# Reading a minibinder's interface with Cmr5

The target is Cmr5, a CRISPR type III-B/RAMP module-associated protein from Bacillota: MPENIDFNCALLGQGLARECDAKLLTDALSVLQEQGLYAFFLYLKVCGKEPGQKMSDECVHFLERIPKDAPLFSNGRNGAVFQKLQKIAESIDDILFARDLLMQALVYARYHAKAKGGDKL

The starting design is a 93-residue minibinder: MSMRELLESLMRKLRKLYRDAKREGDYRAMASISRLMAKTARMMREGASREDLRRLAELFYEAYEENTSNPELAKYFLRKYYFRAFQAKLHGR

In silico complex, binder last:
Amino acid sequence: MPENIDFNCALLGQGLARECDAKLLTDALSVLQEQGLYAFFLYLKVCGKEPGQKMSDECVHFLERIPKDAPLFSNGRNGAVFQKLQKIAESIDDILFARDLLMQALVYARYHAKAKGGDKL
Amino acid sequence: MSMRELLESLMRKLRKLYRDAKREGDYRAMASISRLMAKTARMMREGASREDLRRLAELFYEAYEENTSNPELAKYFLRKYYFRAFQAKLHGR
Repeated sequence: MPENIDFNCALLGQGLARECDAKLLTDALSVLQEQGLYAFFLYLKVCGKEPGQKMSDECVHFLERIPKDAPLFSNGRNGAVFQKLQKIAESIDDILFARDLLMQALVYARYHAKAKGGDKL
Repeated sequence: MSMRELLESLMRKLRKLYRDAKREGDYRAMASISRLMAKTARMMREGASREDLRRLAELFYEAYEENTSNPELAKYFLRKYYFRAFQAKLHGR
């Protein structure tokens, strides 16, 4: 039976919302949407400080596991995220799939962050 | 990149895989790939509805199940199943 990918995106989003504030989530999502997967990870490395590094690590770990039997990132390689990105860049479908997955997770993360901050005026 | 451009990229990959399968005498893979190519070509001509994306995903899953004896090809089909199924979910929103 195929795994539930959307549920996995929701779990990643919930985890990101615990570690990252709404501003970082919104800014990171905007970079991913407007500039793509490589720019997203570069932004997190350069501008995201400790929370950005945590987001990057969680996203890499997610792509190393999802989909379970055909993950987008190789798990056995000890390389920087940019080396993993170079490998999947050979397949436009894999790049777009990874981008779509992370965008969905960040959408869920923003909803969770918004729910936590719902009393603000 | 447009849906048409993505389907064109997929068709190029499927043609390569077909040629590889033919070279190896892998008639099961050839049959699976032929069905994927036929559906992809129809979508390129007529457009890609949410239902078309779901059907394409189902064909990739069938191709995965039919070709487990070729682990790398099976892994490719399974990854494409998940991508197209996810794409179909997003397309209909």

The site combines the target's N-terminal residues, a loop from Pro67 to Leu72, and a helical stretch where Asp93, Asp94 and Asp100 lie among the hydrophobic Ile92, Leu96 and Phe97. The binder meets it mainly through helix 4, with help from helices 1 and 3.

All structures and binding effects here are computed predictions, not measurements. Each round makes substitutions in the template, the best design so far, and is compared with it.

## Around the target's Asp93

Q: Is K80N+R84F+L90V predicted to bind more strongly than the starting template?

A: No, weaker. On binder helix 4, Asn80 replaces lysine's salt bridges to the target's Asp93 and Asp94 with a hydrogen bond to Asp93. Phe84 gives up arginine's bridge to Asp93, and Val90 no longer reaches target Asp100. Reduced charge pairing may contribute, but no substitution is tested alone.

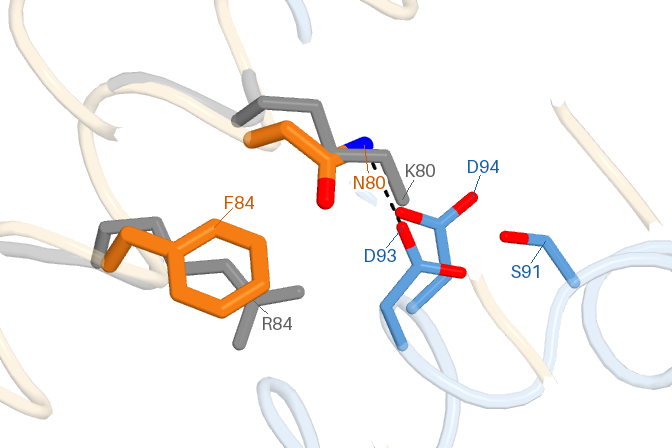
K80N and R84F near target Ser91, Asp93 and Asp94, with old side chains gray, new ones orange and target residues blue. Each close-up shows one of several predicted models, with close polar atoms joined by dashes; some don't hold up in repeat predictions, and the text doesn't count them.

Q: Does L6Y+Y61I+R84H clear the bar set by the template?

A: No, predicted binding falls far short. In the template, the binder's Leu6 (helix 1) rests against target Ile92 and Leu96, Tyr61 (helix 3) meets target Pro2, and Arg84 pairs with Asp93. The variant cannot be placed reliably, so its new contacts are unknown.

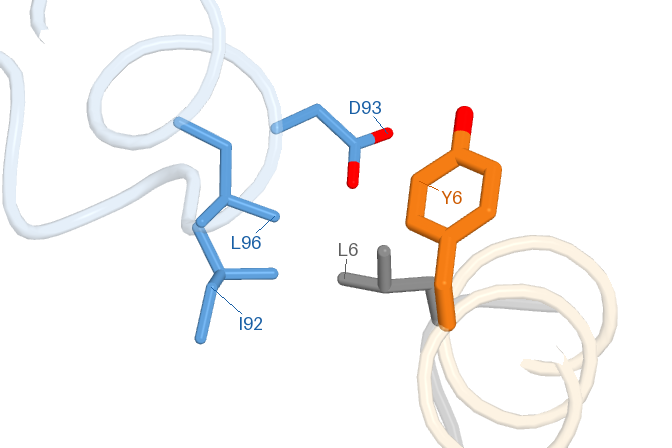
L6Y beside target Ile92, Asp93 and Leu96.

Q: Does R84Y+Q87N+L90F raise, lower or preserve predicted binding?

A: It lowers it. The binder's Tyr84 makes no lasting contact in place of the Asp93 bridge, Asn87 only grazes target Asp100, and Phe90 shifts from Asp100 to target Asp6. Binder Leu6 also exchanges target Leu96 for Asp93, arguably a poorer neighbor for a hydrocarbon.

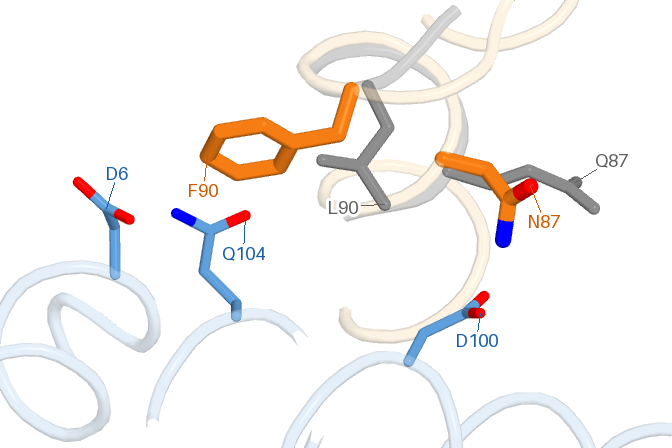
L90F and Q87N with target Asp6, Asp100 and Gln104.

## The target's Pro67–Leu72 loop

Q: Is L78F expected to strengthen the binder's hold?

A: No, modelled binding gets much weaker. The binder's Leu78, on helix 4, lies against the target loop at Asp69 and Ala70, and with phenylalanine no dependable arrangement emerges. As the only substitution, it suggests that this spot is sensitive to side-chain shape.

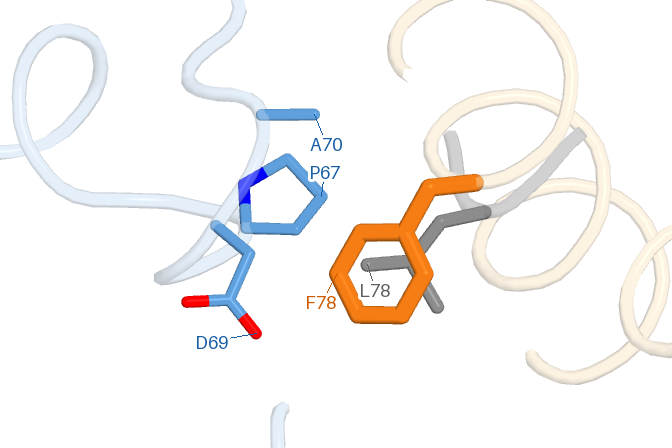
L78F beside target Pro67, Asp69 and Ala70.

Q: Is S9L+R79I+K89N a stronger binder than the template?

A: No, it is predicted to be weaker. The binder's Arg79 hydrogen-bonds to the target backbone at Ala70 and Pro71, touches Leu72 and pairs with Asp94, whereas Ile79 only leans on Ala70. Asn89 drops lysine's bridge to target Asp6. These polar losses plausibly outweigh the closer contact that binder Leu9 makes with target Ile92.

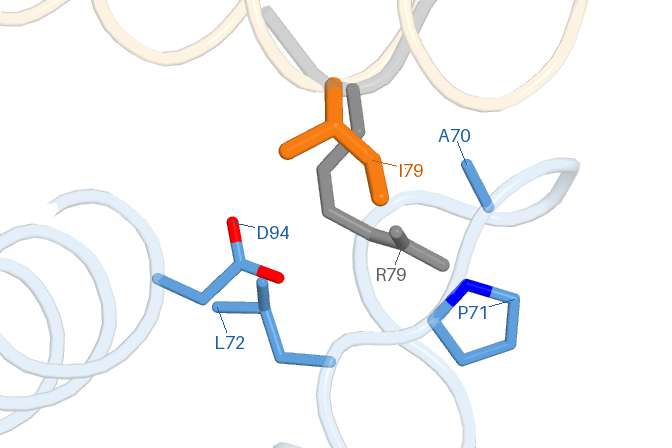
R79I with target Ala70, Pro71, Leu72 and Asp94.

Q: Does K75E at least match the template?

A: Yes, it surpasses it in predicted binding and is carried forward. This helix 4 residue of the binder touches target Ala70 as either lysine or glutamate. The charge reversal alone brings the gain, but the contacts do not explain why.

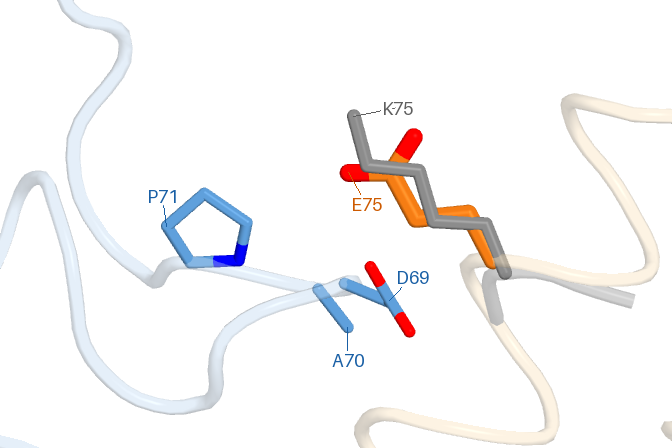
K75E beside target Asp69, Ala70 and Pro71.

## The target's helical face, from Ile92 to Gln104

Q: What does Y82W+F86W+K89R do to predicted binding?

A: It lowers it. The binder's Tyr82 nestles among target Pro2, Glu3, Ile5, Pro67 and Phe97, hydrogen-bonding to the Glu3 backbone. Trp82 loses Pro2 and Glu3 and bonds to Asp69 instead. Binder Trp86 keeps phenylalanine's neighbors and adds target Asp6, with which Arg89 still pairs. The larger rings may unsettle the fit, since binder Tyr81 also leaves Pro2 and Glu75 leaves Ala70.

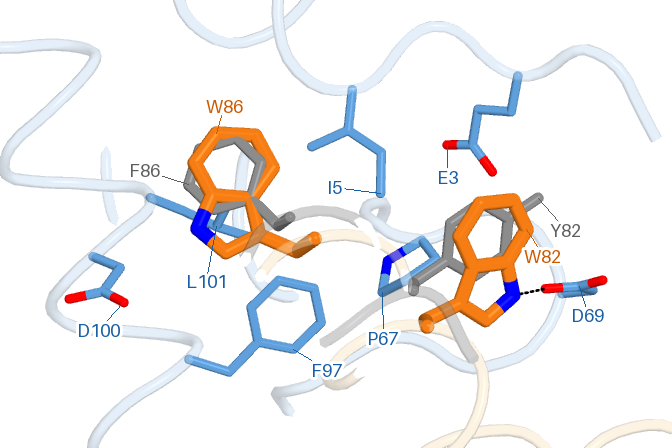
F86W and Y82W among target Glu3, Ile5, Pro67, Asp69, Phe97, Asp100 and Leu101.

Q: Does S9N+L10N+Y27S strengthen the modelled hold on the target?

A: Yes, and it becomes the template. On binder helix 1, Asn9 settles against target Ile92, which serine only brushed. Asn10 hydrogen-bonds to target Asp93, an amide being a more natural partner for a carboxylate than leucine is. Position 27, on helix 2, has no lasting target contact before or after. The credit cannot be divided.

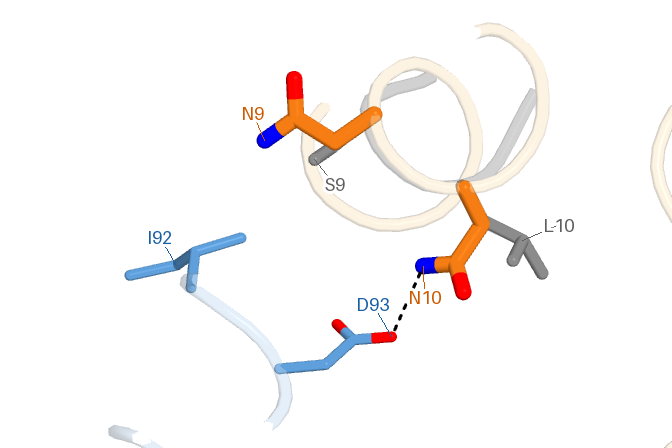
S9N and L10N beside target Ile92 and Asp93.

Q: Is R79Q+K80N+F83L predicted to be a stronger binder than the template?

A: No, far weaker. It removes the binder's positive charges at 79 and 80, the latter paired with target Asp93 and Asp94, along with the Phe83 ring that covers Asp93, Leu96 and Phe97. The resulting complex is too uncertain to show which loss matters most.

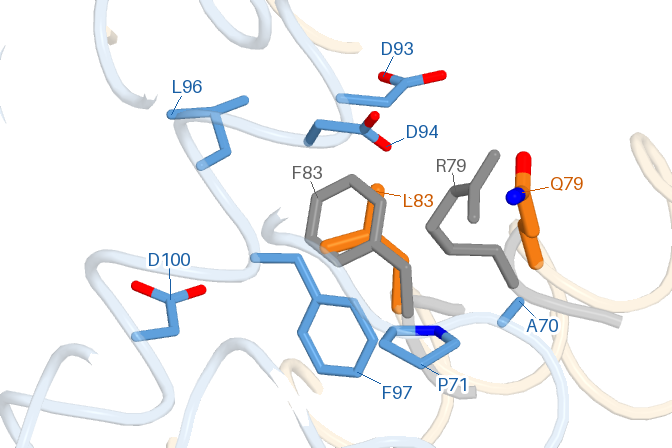
R79Q and F83L near target Ala70, Pro71, Asp93, Asp94, Leu96 and Phe97.

Q: Does E75D+F83A+L90F measure up to the template?

A: No, it falls far short in the prediction. The binder's Ala83 still touches target Phe97 but cannot reach Asp93 or Leu96, and the shorter Asp75 only skims the loop. Binder Leu6 slips from target Ile92 and Leu96 toward Asp93. Phe90 gains contact with target Asp6 and Gln104, apparently too little to make up for the thinner packing.

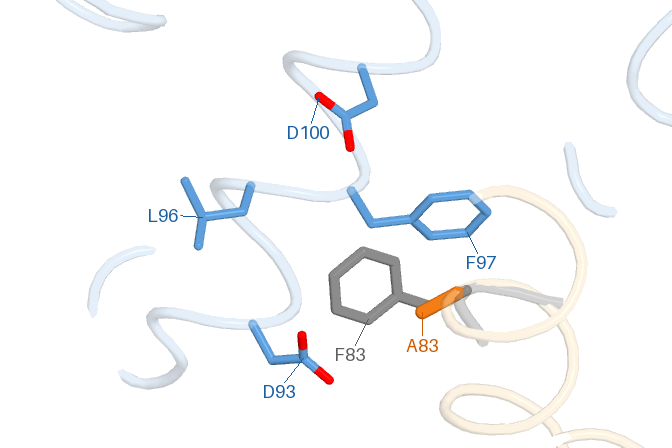
F83A with target Asp93, Leu96, Phe97 and Asp100.

Q: Does M37K+R84W+F86H raise, lower or preserve computed binding?

A: It raises it, and these substitutions join the template. The binder's His86 gives up phenylalanine's contacts with target Ile5, Cys9, Leu101 and Gln104, but stays against Phe97 and hydrogen-bonds to Asp100. A polar ring may suit this border between aromatic and acidic residues, though it is not tested alone.

Neither Trp84 nor Lys37 (helix 2) steadily touches the target, so Arg84's bridge to Asp93 proves dispensable here, and its loss is an insufficient explanation for the earlier declines. Binder Met1 picks up target Leu96 as Leu6 withdraws, and Arg79 loses its bond to the Ala70 backbone.

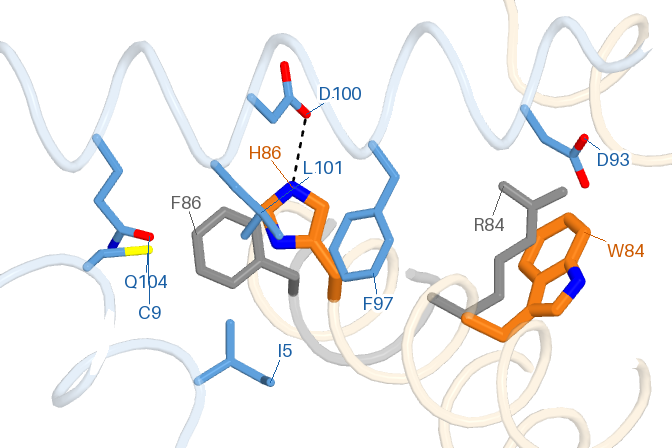
F86H and R84W with target Ile5, Cys9, Asp93, Phe97, Asp100, Leu101 and Gln104.

## Where helix 4 spans the loop and the aspartates

Q: Does R79M tighten the predicted hold?

A: No, binding is expected to be much weaker. The binder's Met79 keeps target Leu72 and adds Pro67, Ala70 and Phe97, while binder Tyr61 gains a hydrogen bond to the target's Met1 backbone. But methionine cannot form arginine's salt bridge with Asp94. That pairing seems to be worth more than the extra hydrophobic contact.

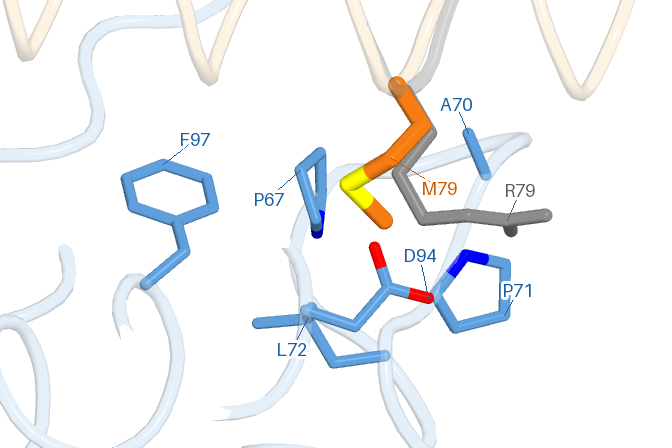
R79M among target Pro67, Ala70, Pro71, Leu72, Asp94 and Phe97.

Q: Is N9D+L78E+K80E a stronger binder than the template?

A: No, it is predicted to be far weaker, and has no trustworthy placement. The binder gains acids where Asn9 met target Ile92, Leu78 met Asp69 and Ala70, and Lys80 paired with Asp93 and Asp94. Repulsion from those aspartates is a reasonable guess.

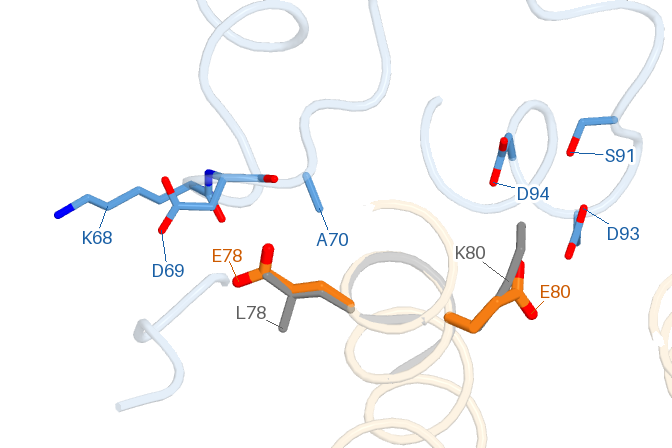
L78E and K80E, laid onto the template's pose, near target Lys68, Asp69, Ala70, Ser91, Asp93 and Asp94.

Q: Does L78F+R79K+F83Y reach the template's level?

A: No, modelled binding falls far below it, with no clear docking position. The binder's Lys79 preserves the charge that faced target Asp94, and Tyr83 adds only a hydroxyl to the ring beside Phe97. Yet L78F was already very costly alone, so this round says little about those milder substitutions.

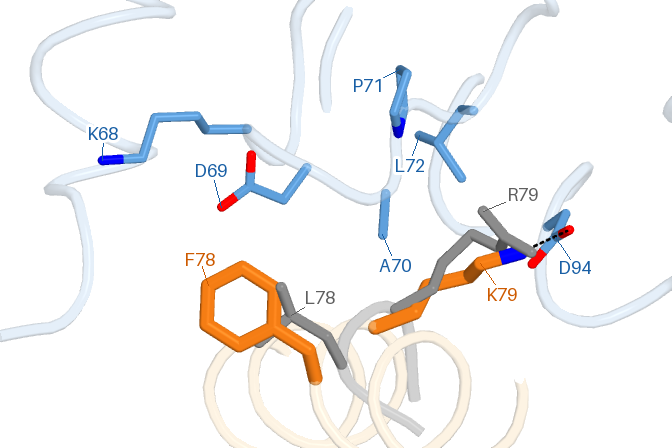
R79K and L78F with target Lys68, Asp69, Ala70, Pro71, Leu72 and Asp94.

Q: Which way does N9Y+R79W+F83K move predicted binding?

A: Sharply down. The binder's Trp79 cannot pair with target Asp94, Lys83 puts a charge where a ring met Phe97, and Tyr9 adds bulk at the Ile92 contact. Any of these could hurt, and the modelled complex is too doubtful to separate them.

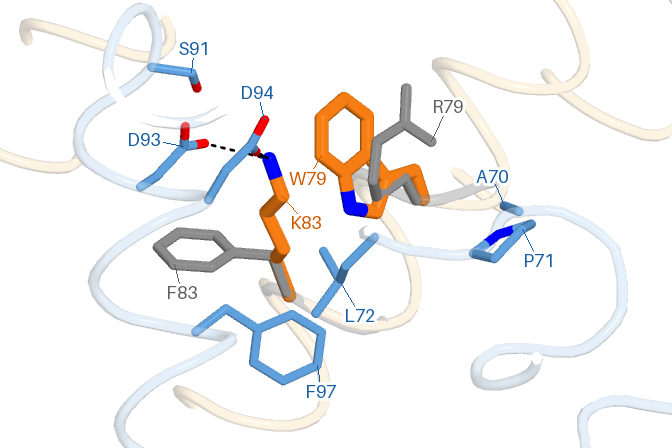
F83K and R79W near target Ala70, Pro71, Leu72, Asp93, Asp94 and Phe97.

Q: Does K80R strengthen the binder's grip?

A: No, predicted binding weakens. The binder's Arg80 bridges target Asp93 and Asp94 just as lysine does, so the contacts leave the drop unexplained. Lysine's compact amine may fit better than a broad guanidinium group.

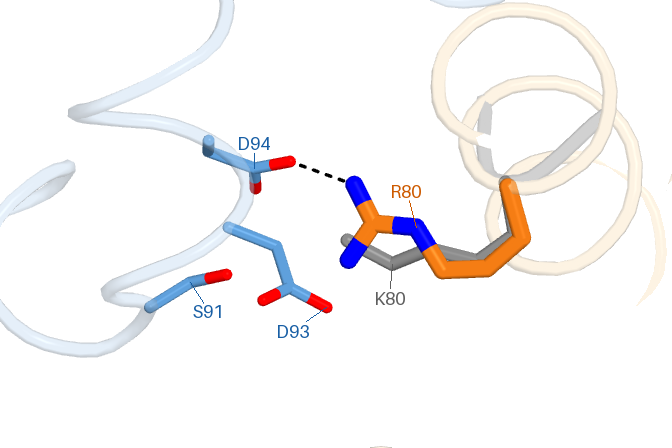
K80R beside target Ser91, Asp93 and Asp94.

Q: Is Y61W+R79W+Y81F expected to outbind the template?

A: No, it comes out far weaker, without a reliable binding mode. The binder's Tyr61 and Tyr81 normally touch target Pro2, and both change here. The loss of Arg79's pairing with target Asp94 is a likely contributor, given R79M, which leaves the tyrosines' importance unsettled.

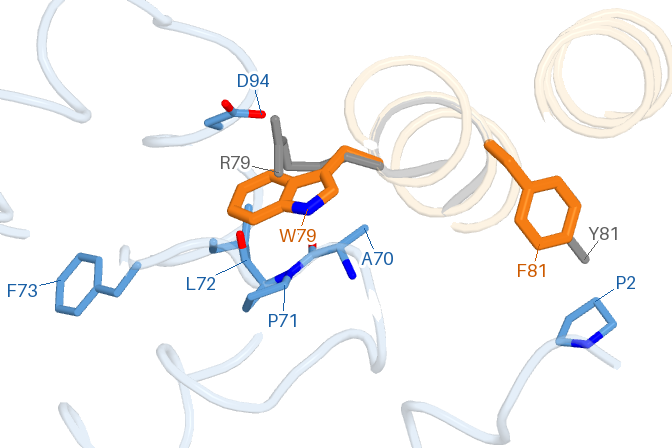
R79W and Y81F, laid onto the template's pose, with target Pro2, Ala70, Pro71, Leu72, Phe73 and Asp94.

Q: Is L6N+K13I+F83N at least as good as the template?

A: No, predicted binding falls short. The binder's Asn83 still touches target Phe97 and hydrogen-bonds to the Asp93 backbone, but a small amide probably replaces a ring's surface poorly. On binder helix 1, Asn6 trades a faint contact with target Leu96 for one with Asp93, and Ile13 loses lysine's light touch on Ser91 and Asp93.

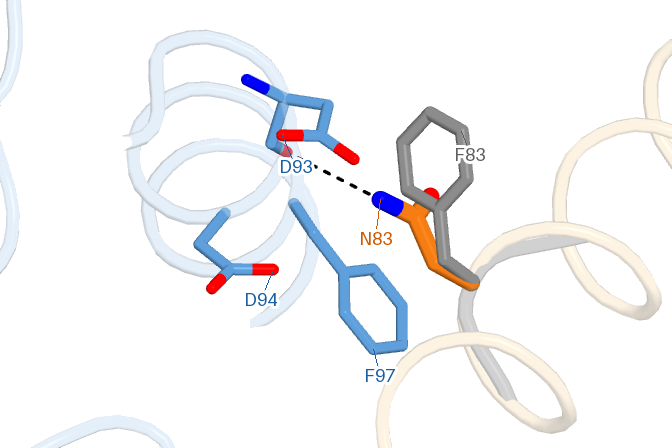
F83N with target Asp93, Asp94 and Phe97.

Q: Does E75L+L78I+F83Y raise, lower or preserve predicted binding?

A: It lowers it greatly, and the binder's position becomes uncertain. Binder Leu75 removes the glutamate beside target Ala70, Ile78 moves leucine's branch point beside Asp69, and Tyr83 adds a hydroxyl near Phe97. These modest changes may add up to a poor fit, but none can be singled out.

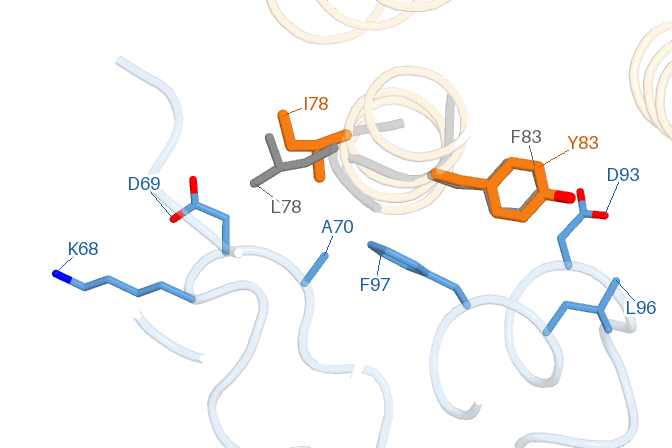
F83Y and L78I near target Lys68, Asp69, Ala70, Asp93, Leu96 and Phe97.

## What Cmr5 wants from a binder

The best design carries S9N+L10N+Y27S+M37K+K75E+R84W+F86H. It has a confidently modelled interface and is predicted to bind far better than the start.

Its sequence is: MSMRELLENNMRKLRKLYRDAKREGDSRAMASISRLKAKTARMMREGASREDLRRLAELFYEAYEENTSNPELAEYFLRKYYFWAHQAKLHGR

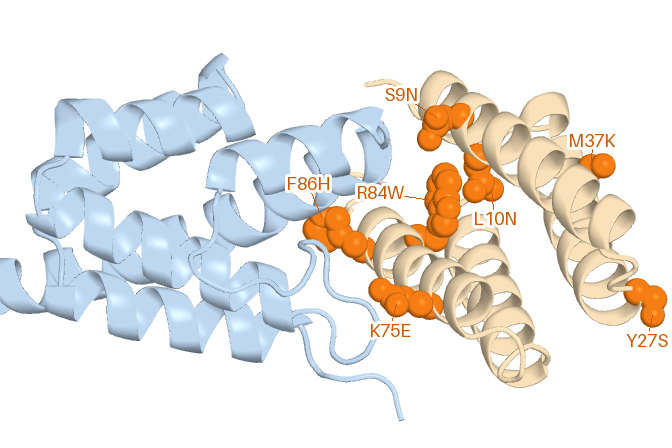
The final complex, with the target pale blue, the binder pale orange and side chains that differ from the start as orange spheres.

The predictions favor an interface carried by binder helix 4. Arg79 and Lys80 supply positive charge opposite the target's Asp93 and Asp94, and Leu78 fits the loop at Asp69 and Ala70. Single substitutions support all three choices, as well as glutamate over lysine at binder position 75.

Evidence from combined substitutions favors the binder's Tyr82 between the target's N-terminus and Phe97, Phe83 against Phe97, and a hydrogen-bonding ring, His86, beside Asp100. At the edges, binder Asn9 and Met1 meet target Ile92, while Tyr61 and Tyr81 meet Pro2. Binder position 84 need not be charged.

The predictions argue against uncharged replacements for the binder's Arg79, acids facing the target's aspartates, phenylalanine at 78, and giving up Phe83. Even a swap that keeps the charge, such as K80R, can cost predicted binding, and touching more of the target is no guarantee of a gain.